A nanobody against a DUF2577 protein from Faecalibacterium

The starting design was a 123-residue nanobody set against the strands and neighbouring loops of a DUF2577 domain-containing protein from Faecalibacterium. All structures and binding outcomes here were computed, and none has been measured.

Target sequence: MEANSLKGLFQGLIPPGSAILQGTVTKDDPLEITAANDSKLVISGEQLIVPWHLTDYTTHADYTMGDKGELRDETYTKVDGEHQHVDSRGGDTSKVKHKHYVEKLNAYKMTLKVYNHLQKDDLVYLLSINNGKLYYVLDRVAGQVAGKDI

Starting nanobody, numbered sequentially along the chain: QVQLVETGGGLVQAGGSLRLSCVASGGNFRILIAGWFRQAPGKERDFVAGIITGVSLTYYQDSVKGRFTISRDNAKNTVYLQMNSLKPEDTAVYYCKALVQILSSPSPLELVWGRGTLVTVSS

Predicted starting complex, target first:
């Protein structure tokens, strides 16, 4: 049953005129996806349906570290320009940039923005329906993190 | 590794209703497409209903349109089949089937069947 053929999947789950294919995101704004099997097949606009979780979206969450939870060793406050602790003798300029270690973070009802939009060069699975009239992005082929603030 | 388990089958009178549940478990994965199939004694396993989870597109065999509804709860990794206006010809073992993406690197697709749950509709 589970051969290496995607056609076996369609016999039973998906209507006729549908196919699963792979694509590459070739532009991320506006979003364009080029099919892996046909470099002239460029999908965009009204033909392209993207599920919400493959966008940048806002949600809300509680974040609570347990008693044994800990931040990474490299978690620090943002360095925000030079400042100094006053040295009693002024001639030496001892201004330094520094940061403070954050030991724990608990937040209640935080607004969480998730950066997960599709980016150029992402690989995706697509579902084509109605003989190529509409394309649904099923998900990324490989797990990728959108943005770099994580 | 991913397992599907159906529940909610049983004996029901014609015209009655049942709700089947298909719970997926076993590792880190995402359901991309799910469906329900059924097999009456001596017959082939037939498609009943399917859902493309990311966009919530549903589709049905003609004989169950308007009577059956497929739905999902991604938070619980569960796919439902609400069966209304049941008829004796709906008697079968009902199976869940899913196309899952394993959330690993690489992130392969796997096709998984459930064990089935018996639905008997008496006249």
């Amino acid at each position: 049953m589970e051969a290496n053929s995607l056609k076996g999947l369609f016999q039973g789950l998906i209507p006729p005129g549908s196919a699963i294919l792979q694509g590459t995101v070739t532009k991320d704004d506006p979003l364009e996806i080029t099919a892996a099997n046909d470099s002239k097949l460029v999908i965009s606009g009204e033909q392209l349906i993207v599920p919400w979780h493959l966008t940048d979206y806002t949600t809300h969450a509680d974040y609570t570290m347990g008693d044994k939870g800990e931040l990474r060793d490299e978690t620090y406050t943002k360095v925000d320009g030079e400042h100094q602790h006053v040295d009693s003798r002024g001639g030496d300029t001892s201004k330094v940039k520094h940061k403070h270690y954050v030991e724990k973070l608990n937040a209640y009802k935080m607004t969480l923005k998730v950066y997960n939009h599709l980016q150029k060069d992402d690989l995706v699975y697509l579902l084509s329906i109605n003989n190529g009239k509409l394309y649904y992005v099923l998900d990324r082929v490989a797990g990728q993190v959108a943005g770099k603030d994580i | 590794q991913v397992q599907l388990v159906e529940t909610g089958g049983g004996l029901v009178q014609a015209g009655g209703s049942l709700r089947l549940s298909c719970v997926a478990s076993g590792g880190n994965f995402r359901i991309l497409i799910a469906g329900w199939f059924r097999q009456a004694p001596g017959k082939e396993r037939d498609f009943v209903a399917g859902i493309i989870t990311g966009v919530s597109l549903t589709y049905y065999q003609d004989s169950v349109k308007g009577r059956f509804t497929i739905s999902r709860d991604n938070a619980k990794n569960t796919v439902y089949l609400q069966m209304n206006s049941l008829k004796p010809e709906d008697t079968a073992v009902y199976y869940c089937k899913a196309l899952v993406q394993i959330l690993s690197s690489p992130s392969p697709l796997e096709l998984v069947w459930g064990r089935g749950t018996l639905v008997t509709v008496s006249s």

The binder's I33, F37, F47, Y59 and K97 gathered around target L13, in a loop. In CDR2, I52, V55 and L57 lay against target Y136, on a strand. Binder R30 formed a salt bridge with target D139, while CDR3 reached target Y125, R140 and A142. Each design was compared with its parent, the best design up to that point.

The first design carried L57→R + E110→D. L57 had rested on target Y136, and E110 had no steady contact. Predicted binding was stronger, and this became the parent. R57 stayed on target Y136, and binder V55 gained target P51. Arginine can lie along an aromatic ring while offering a polar tip, which may have helped, but neither mutation was tested alone.

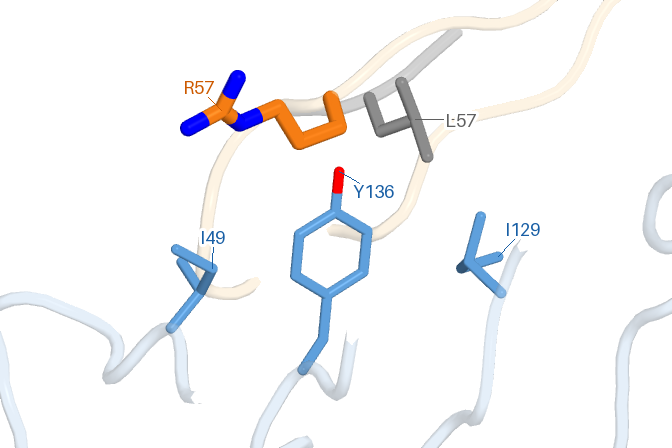
L57→R beside target I49, I129 and Y136, with the old side chain gray, the new one orange and target residues blue. Here and below, any dashes link polar atoms that lie close in one sampled model; the text counts only contacts that most of the models share.

Next came R57→Y + Q101→W + L109→F. R57 had touched target Y136, the other two had touched target Y125, and Q101 had hydrogen-bonded to the backbone of target R140. By the model, this design was less likely to bind. The binder shifted, Y57 moved to target I129, and the bond to R140 disappeared. Despite some new contacts, binder L32 and I33 lost target L138 and I14, respectively. Three new rings may have been too bulky for the original fit.

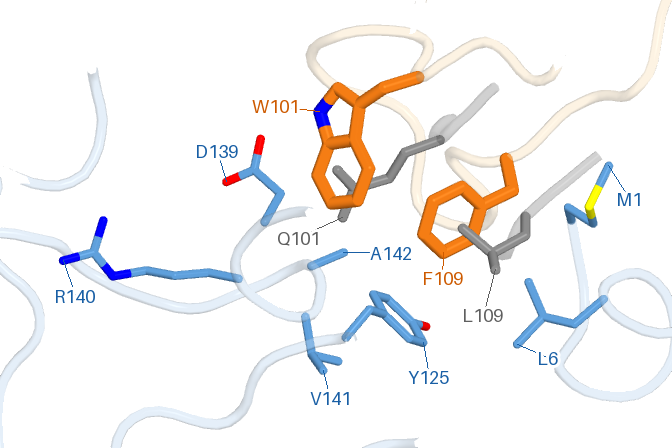
Q101→W and L109→F near target Y125, D139 and R140.

In L99→Y + Q101→M + D110→E, L99 had contacted target F10, Q101 had met target Y125 and R140, and D110 had no regular partner. The model found binding more likely, and all three mutations were kept. Y99 lay against target L13 and I20, and M101 against target Y125, D139 and R140. Binder L109 gained target I20 and a backbone hydrogen bond to target Y125. Flexible methionine may have fitted where tryptophan had not, though the gain belonged to the whole set.

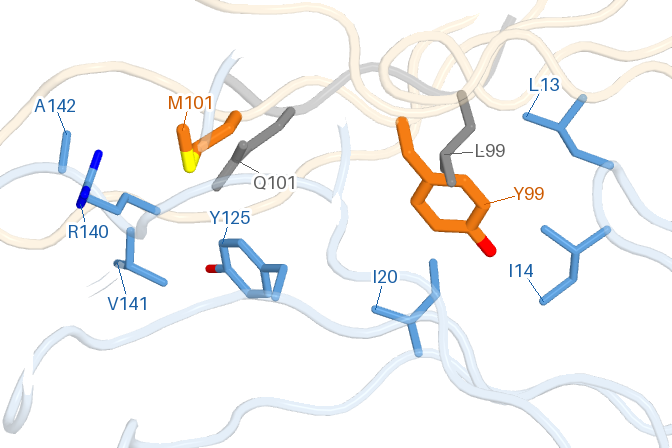
L99→Y and Q101→M among target L13, I20, Y125 and R140.

Y99→F removed the hydroxyl from a ring that touched target L13 and I20. Predicted binding weakened. F99 kept only I20, and binder L32, I33 and K97 also lost contacts. The hydroxyl had no identified hydrogen bond to the target, so it may have served to position the ring.

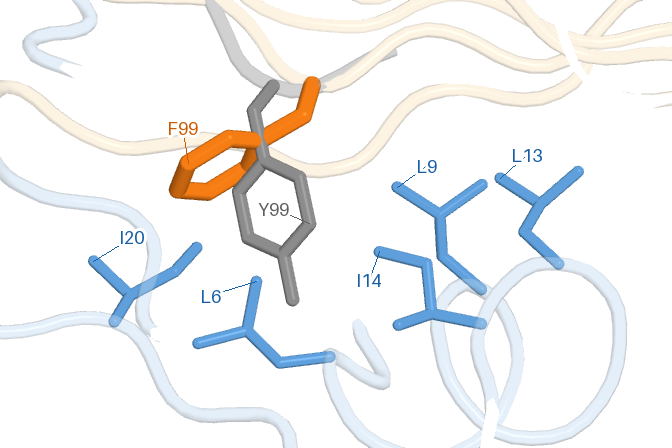
Y99→F near target L13, I14 and I20.

The design I33→L + I52→R changed two isoleucines. I33 had nestled among target L13, I14, I20, L127 and L138, and I52 against target L127 and Y136. Binding was far less likely, by the model, which could not place the binder with confidence. Either a reshaped side chain in the hydrophobic cluster or a charge beside it could have been responsible.

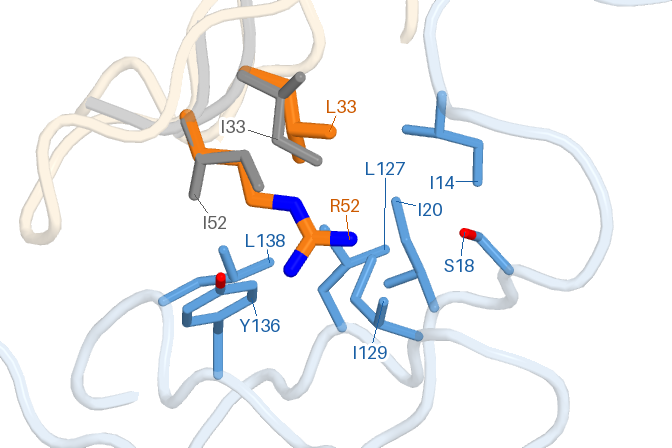
I33→L + I52→R laid onto the parent's pose, with target I20, L127, Y136 and L138.

L32→V shortened a side chain that spanned target Y125 and L138. The result was weaker predicted binding. V32 reached only L138, and binder I33 lost target L127, suggesting that leucine's reach helped seat this part of CDR1.

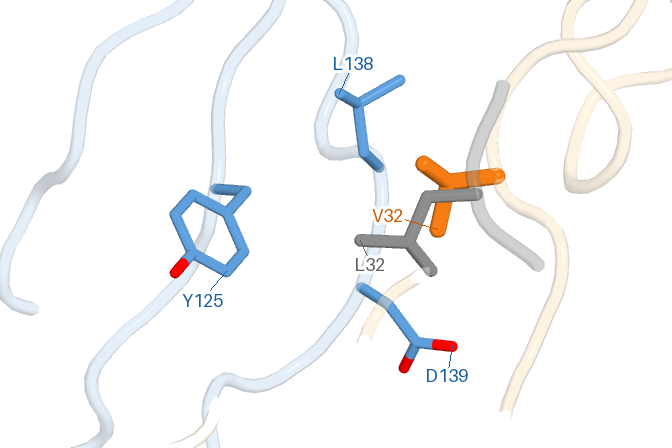
L32→V beside target Y125, L138 and D139.

With K97→F + L111→I, both sites faced target L13, which K97 had pressed against and L111 had only grazed. Predicted binding was much weaker, and no reliable arrangement emerged. A rigid ring at position 97 might have crowded the target loop, but there were no contacts to confirm this.

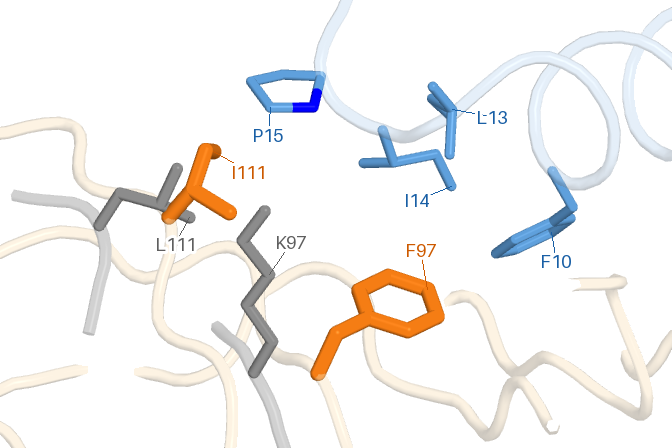
K97→F + L111→I near target F10, L13 and I14.

L32→A + L103→F replaced one leucine lying on target Y125 and L138 and another just brushing target A142. The model rated this design far less likely to bind. A32 had no lasting contact, F103 scarcely reached target D139, and binder S107 lost target A142. The loss was consistent with a need for length at position 32, although F103 may have contributed.

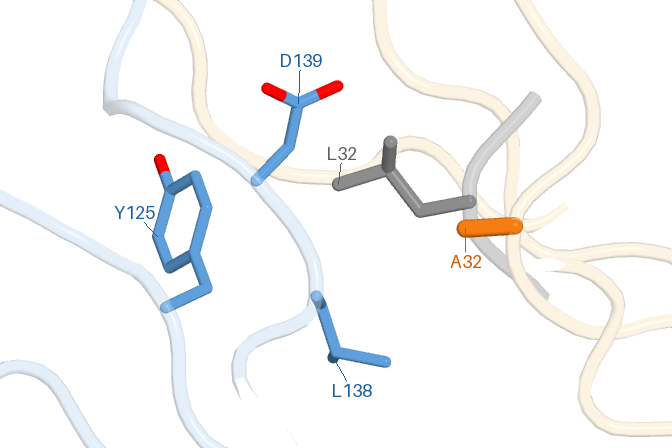
L32→A beside target Y125, L138 and D139.

S56→G altered a CDR2 residue with no steady hold on the target. Predicted binding strengthened, making this the new parent. G56 had no steady partner either, so contacts did not explain the gain. Glycine may have allowed the loop a more comfortable backbone conformation.

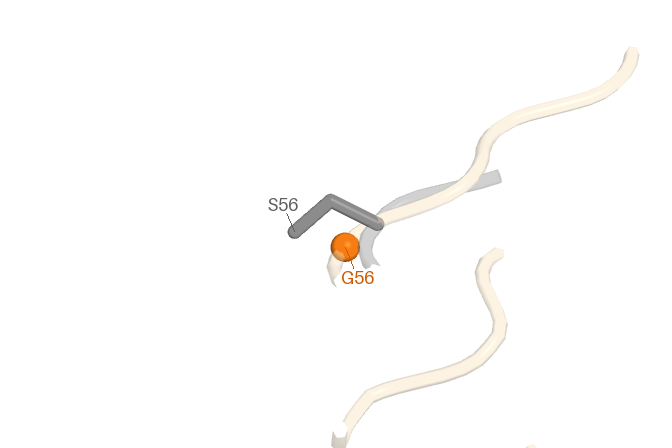
S56→G, with no target residue close enough to be drawn.

L109→Y changed a residue that lay on target I20 and Y125 and made a backbone hydrogen bond to the latter. This design was much less likely to bind, by the model, and its position on the target was uncertain. Tyrosine was perhaps too large or too polar for a site where the chains approached so closely.

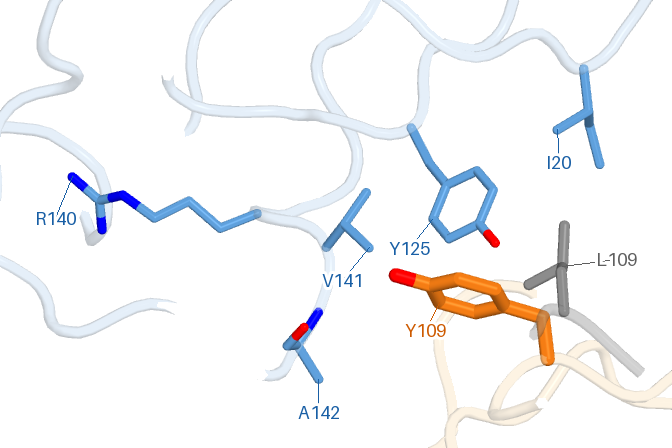
L109→Y laid onto the parent's pose, near target I20, Y125 and V141.

In L32→I + I52→L, L32 had bridged target Y125 and L138, and I52 had bridged target L127 and Y136. Predicted binding came out weaker. L52 kept its partners, but I32 traded target Y125 for D139, and binder I33 lost target L127. The resemblance to L32→V suggested that branching next to the backbone suited position 32 poorly, without excluding an effect of L52.

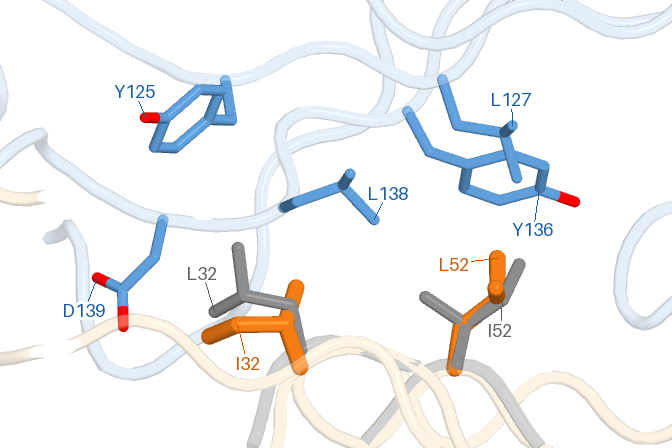
L32→I + I52→L with target Y125, L127, Y136 and L138.

R30→N + I33→L involved the salt bridge to target D139 and the residue amid the target's L13, I14, I20, L127 and L138. The model made binding far less likely and gave no dependable complex. Asparagine could not form a salt bridge, and leucine may have fitted the cluster badly, but the two effects could not be separated.

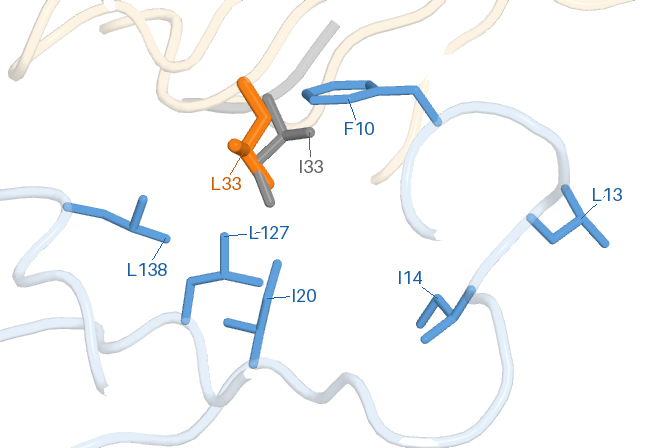
I33→L among target L13, I14, I20, L127 and L138.

I33→P changed that same central residue alone. Predicted binding was far weaker, with no trustworthy placement. Proline has less reach and restricts the backbone, so it probably left the cluster underfilled, distorted CDR1, or both.

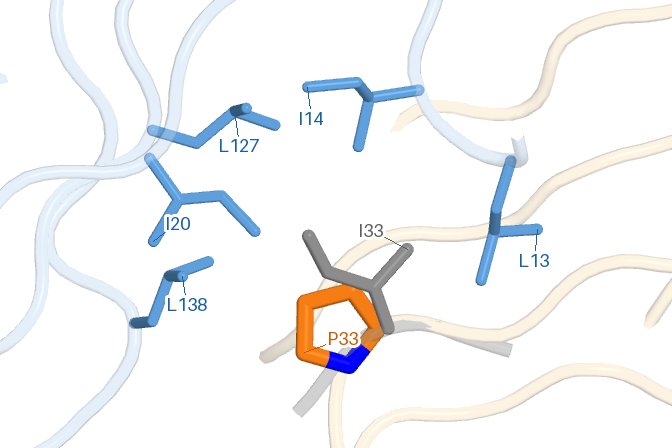
I33→P laid onto the parent's pose, among target L13, I20 and L138.

Y59→N + S107→D altered two hydrogen-bonding residues. Y59 had bonded to the backbone of target L13. S107 had lain on target V141 and A142, bonding to the backbone of A142 and, through its own backbone, to target Y125. Binding became less likely in the model. The binder moved, N59 had no stable contact, D107 only skimmed target Q22 and Y125, and binder L109 lost its backbone bond. Asparagine was probably too short, and aspartate may have been a poor substitute for a small neutral hydrogen-bond donor.

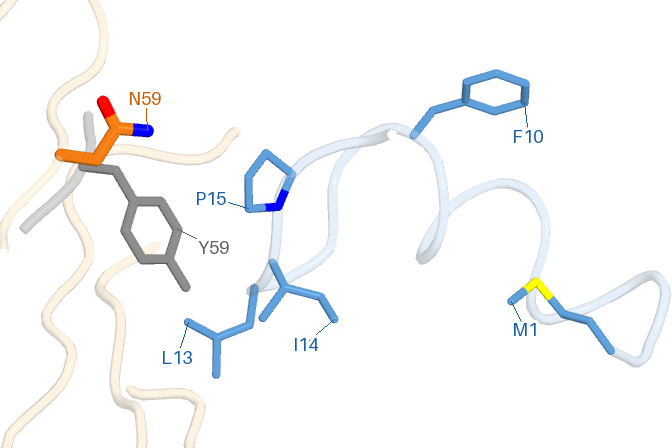
Y59→N near target L13, I14 and P15.

In G35→F + G54→N + L103→F, G35 had lightly touched target L13, G54 had brushed target P51 and H53, and L103 had rested on target A142. Much weaker predicted binding followed, and the model could not settle on a complex. The glycine sites may have lacked room for side chains, though F103 had also appeared in an earlier large loss.

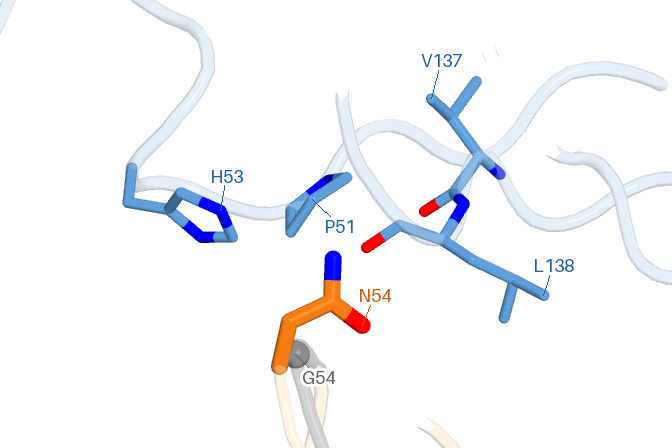
G54→N laid onto the parent's pose, near target P51 and H53.

G35→I + K97→R changed two residues at the edge of contact with target L13, with K97 also grazing target G12. By the model, the design was far less likely to bind, and it had no convincing placement. As with the earlier changes at these positions, added bulk may have crowded the target loop.

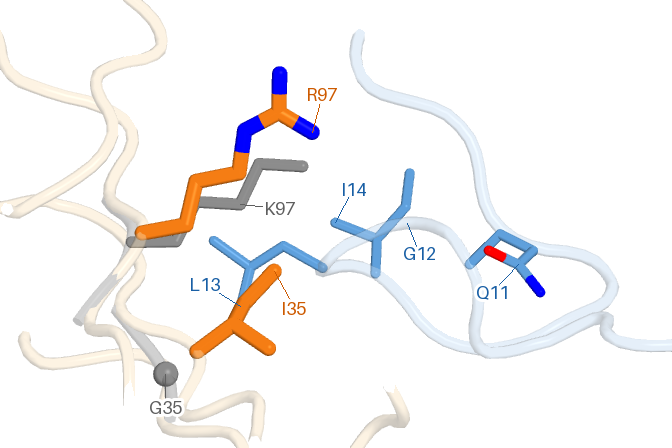
G35→I + K97→R laid onto the parent's pose, beside target G12 and L13.

The best design overall was the one produced by S56→G. It differed from the start by S56→G + L57→R + L99→Y + Q101→M, position 110 having returned to glutamate. Its predicted binding was far stronger than the starting design's, and its interface was modelled with confidence.

Final sequence: QVQLVETGGGLVQAGGSLRLSCVASGGNFRILIAGWFRQAPGKERDFVAGIITGVGRTYYQDSVKGRFTISRDNAKNTVYLQMNSLKPEDTAVYYCKAYVMILSSPSPLELVWGRGTLVTVSS

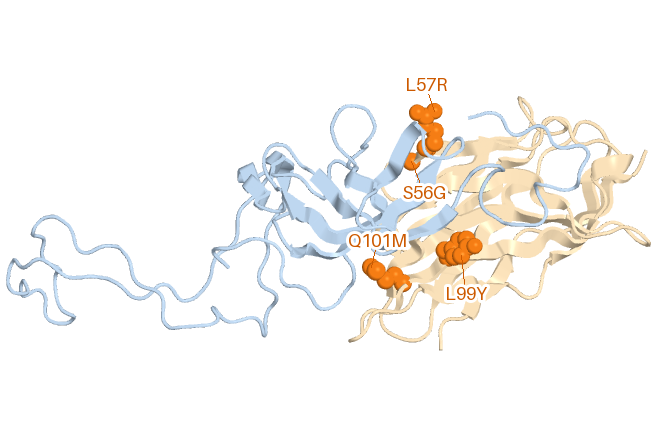
The final complex, with the target pale blue, the binder pale orange and side chains that differ from the start as orange spheres.

For this target, the predictions favored closely fitted hydrophobic side chains: binder I33 amid target L13, I14, I20, L127 and L138, L32 across target Y125 and L138, I52 on target L127 and Y136, and L109 on target I20 and Y125. They preferred tyrosine to phenylalanine at binder position 99 and glycine to serine at 56. Flexible M101 and R57, which ended up hydrogen-bonded to target Y136, were favored within combinations. The polar anchors were binder R30, paired with target D139, and binder Y59 and S107, bonded to the target backbone. The predictions disfavored shorter or β-branched residues at binder position 32, proline at 33 and tyrosine at 109. They also disfavored combinations that put leucine at 33, enlarged positions 35, 54 or 97, or replaced the polar anchors.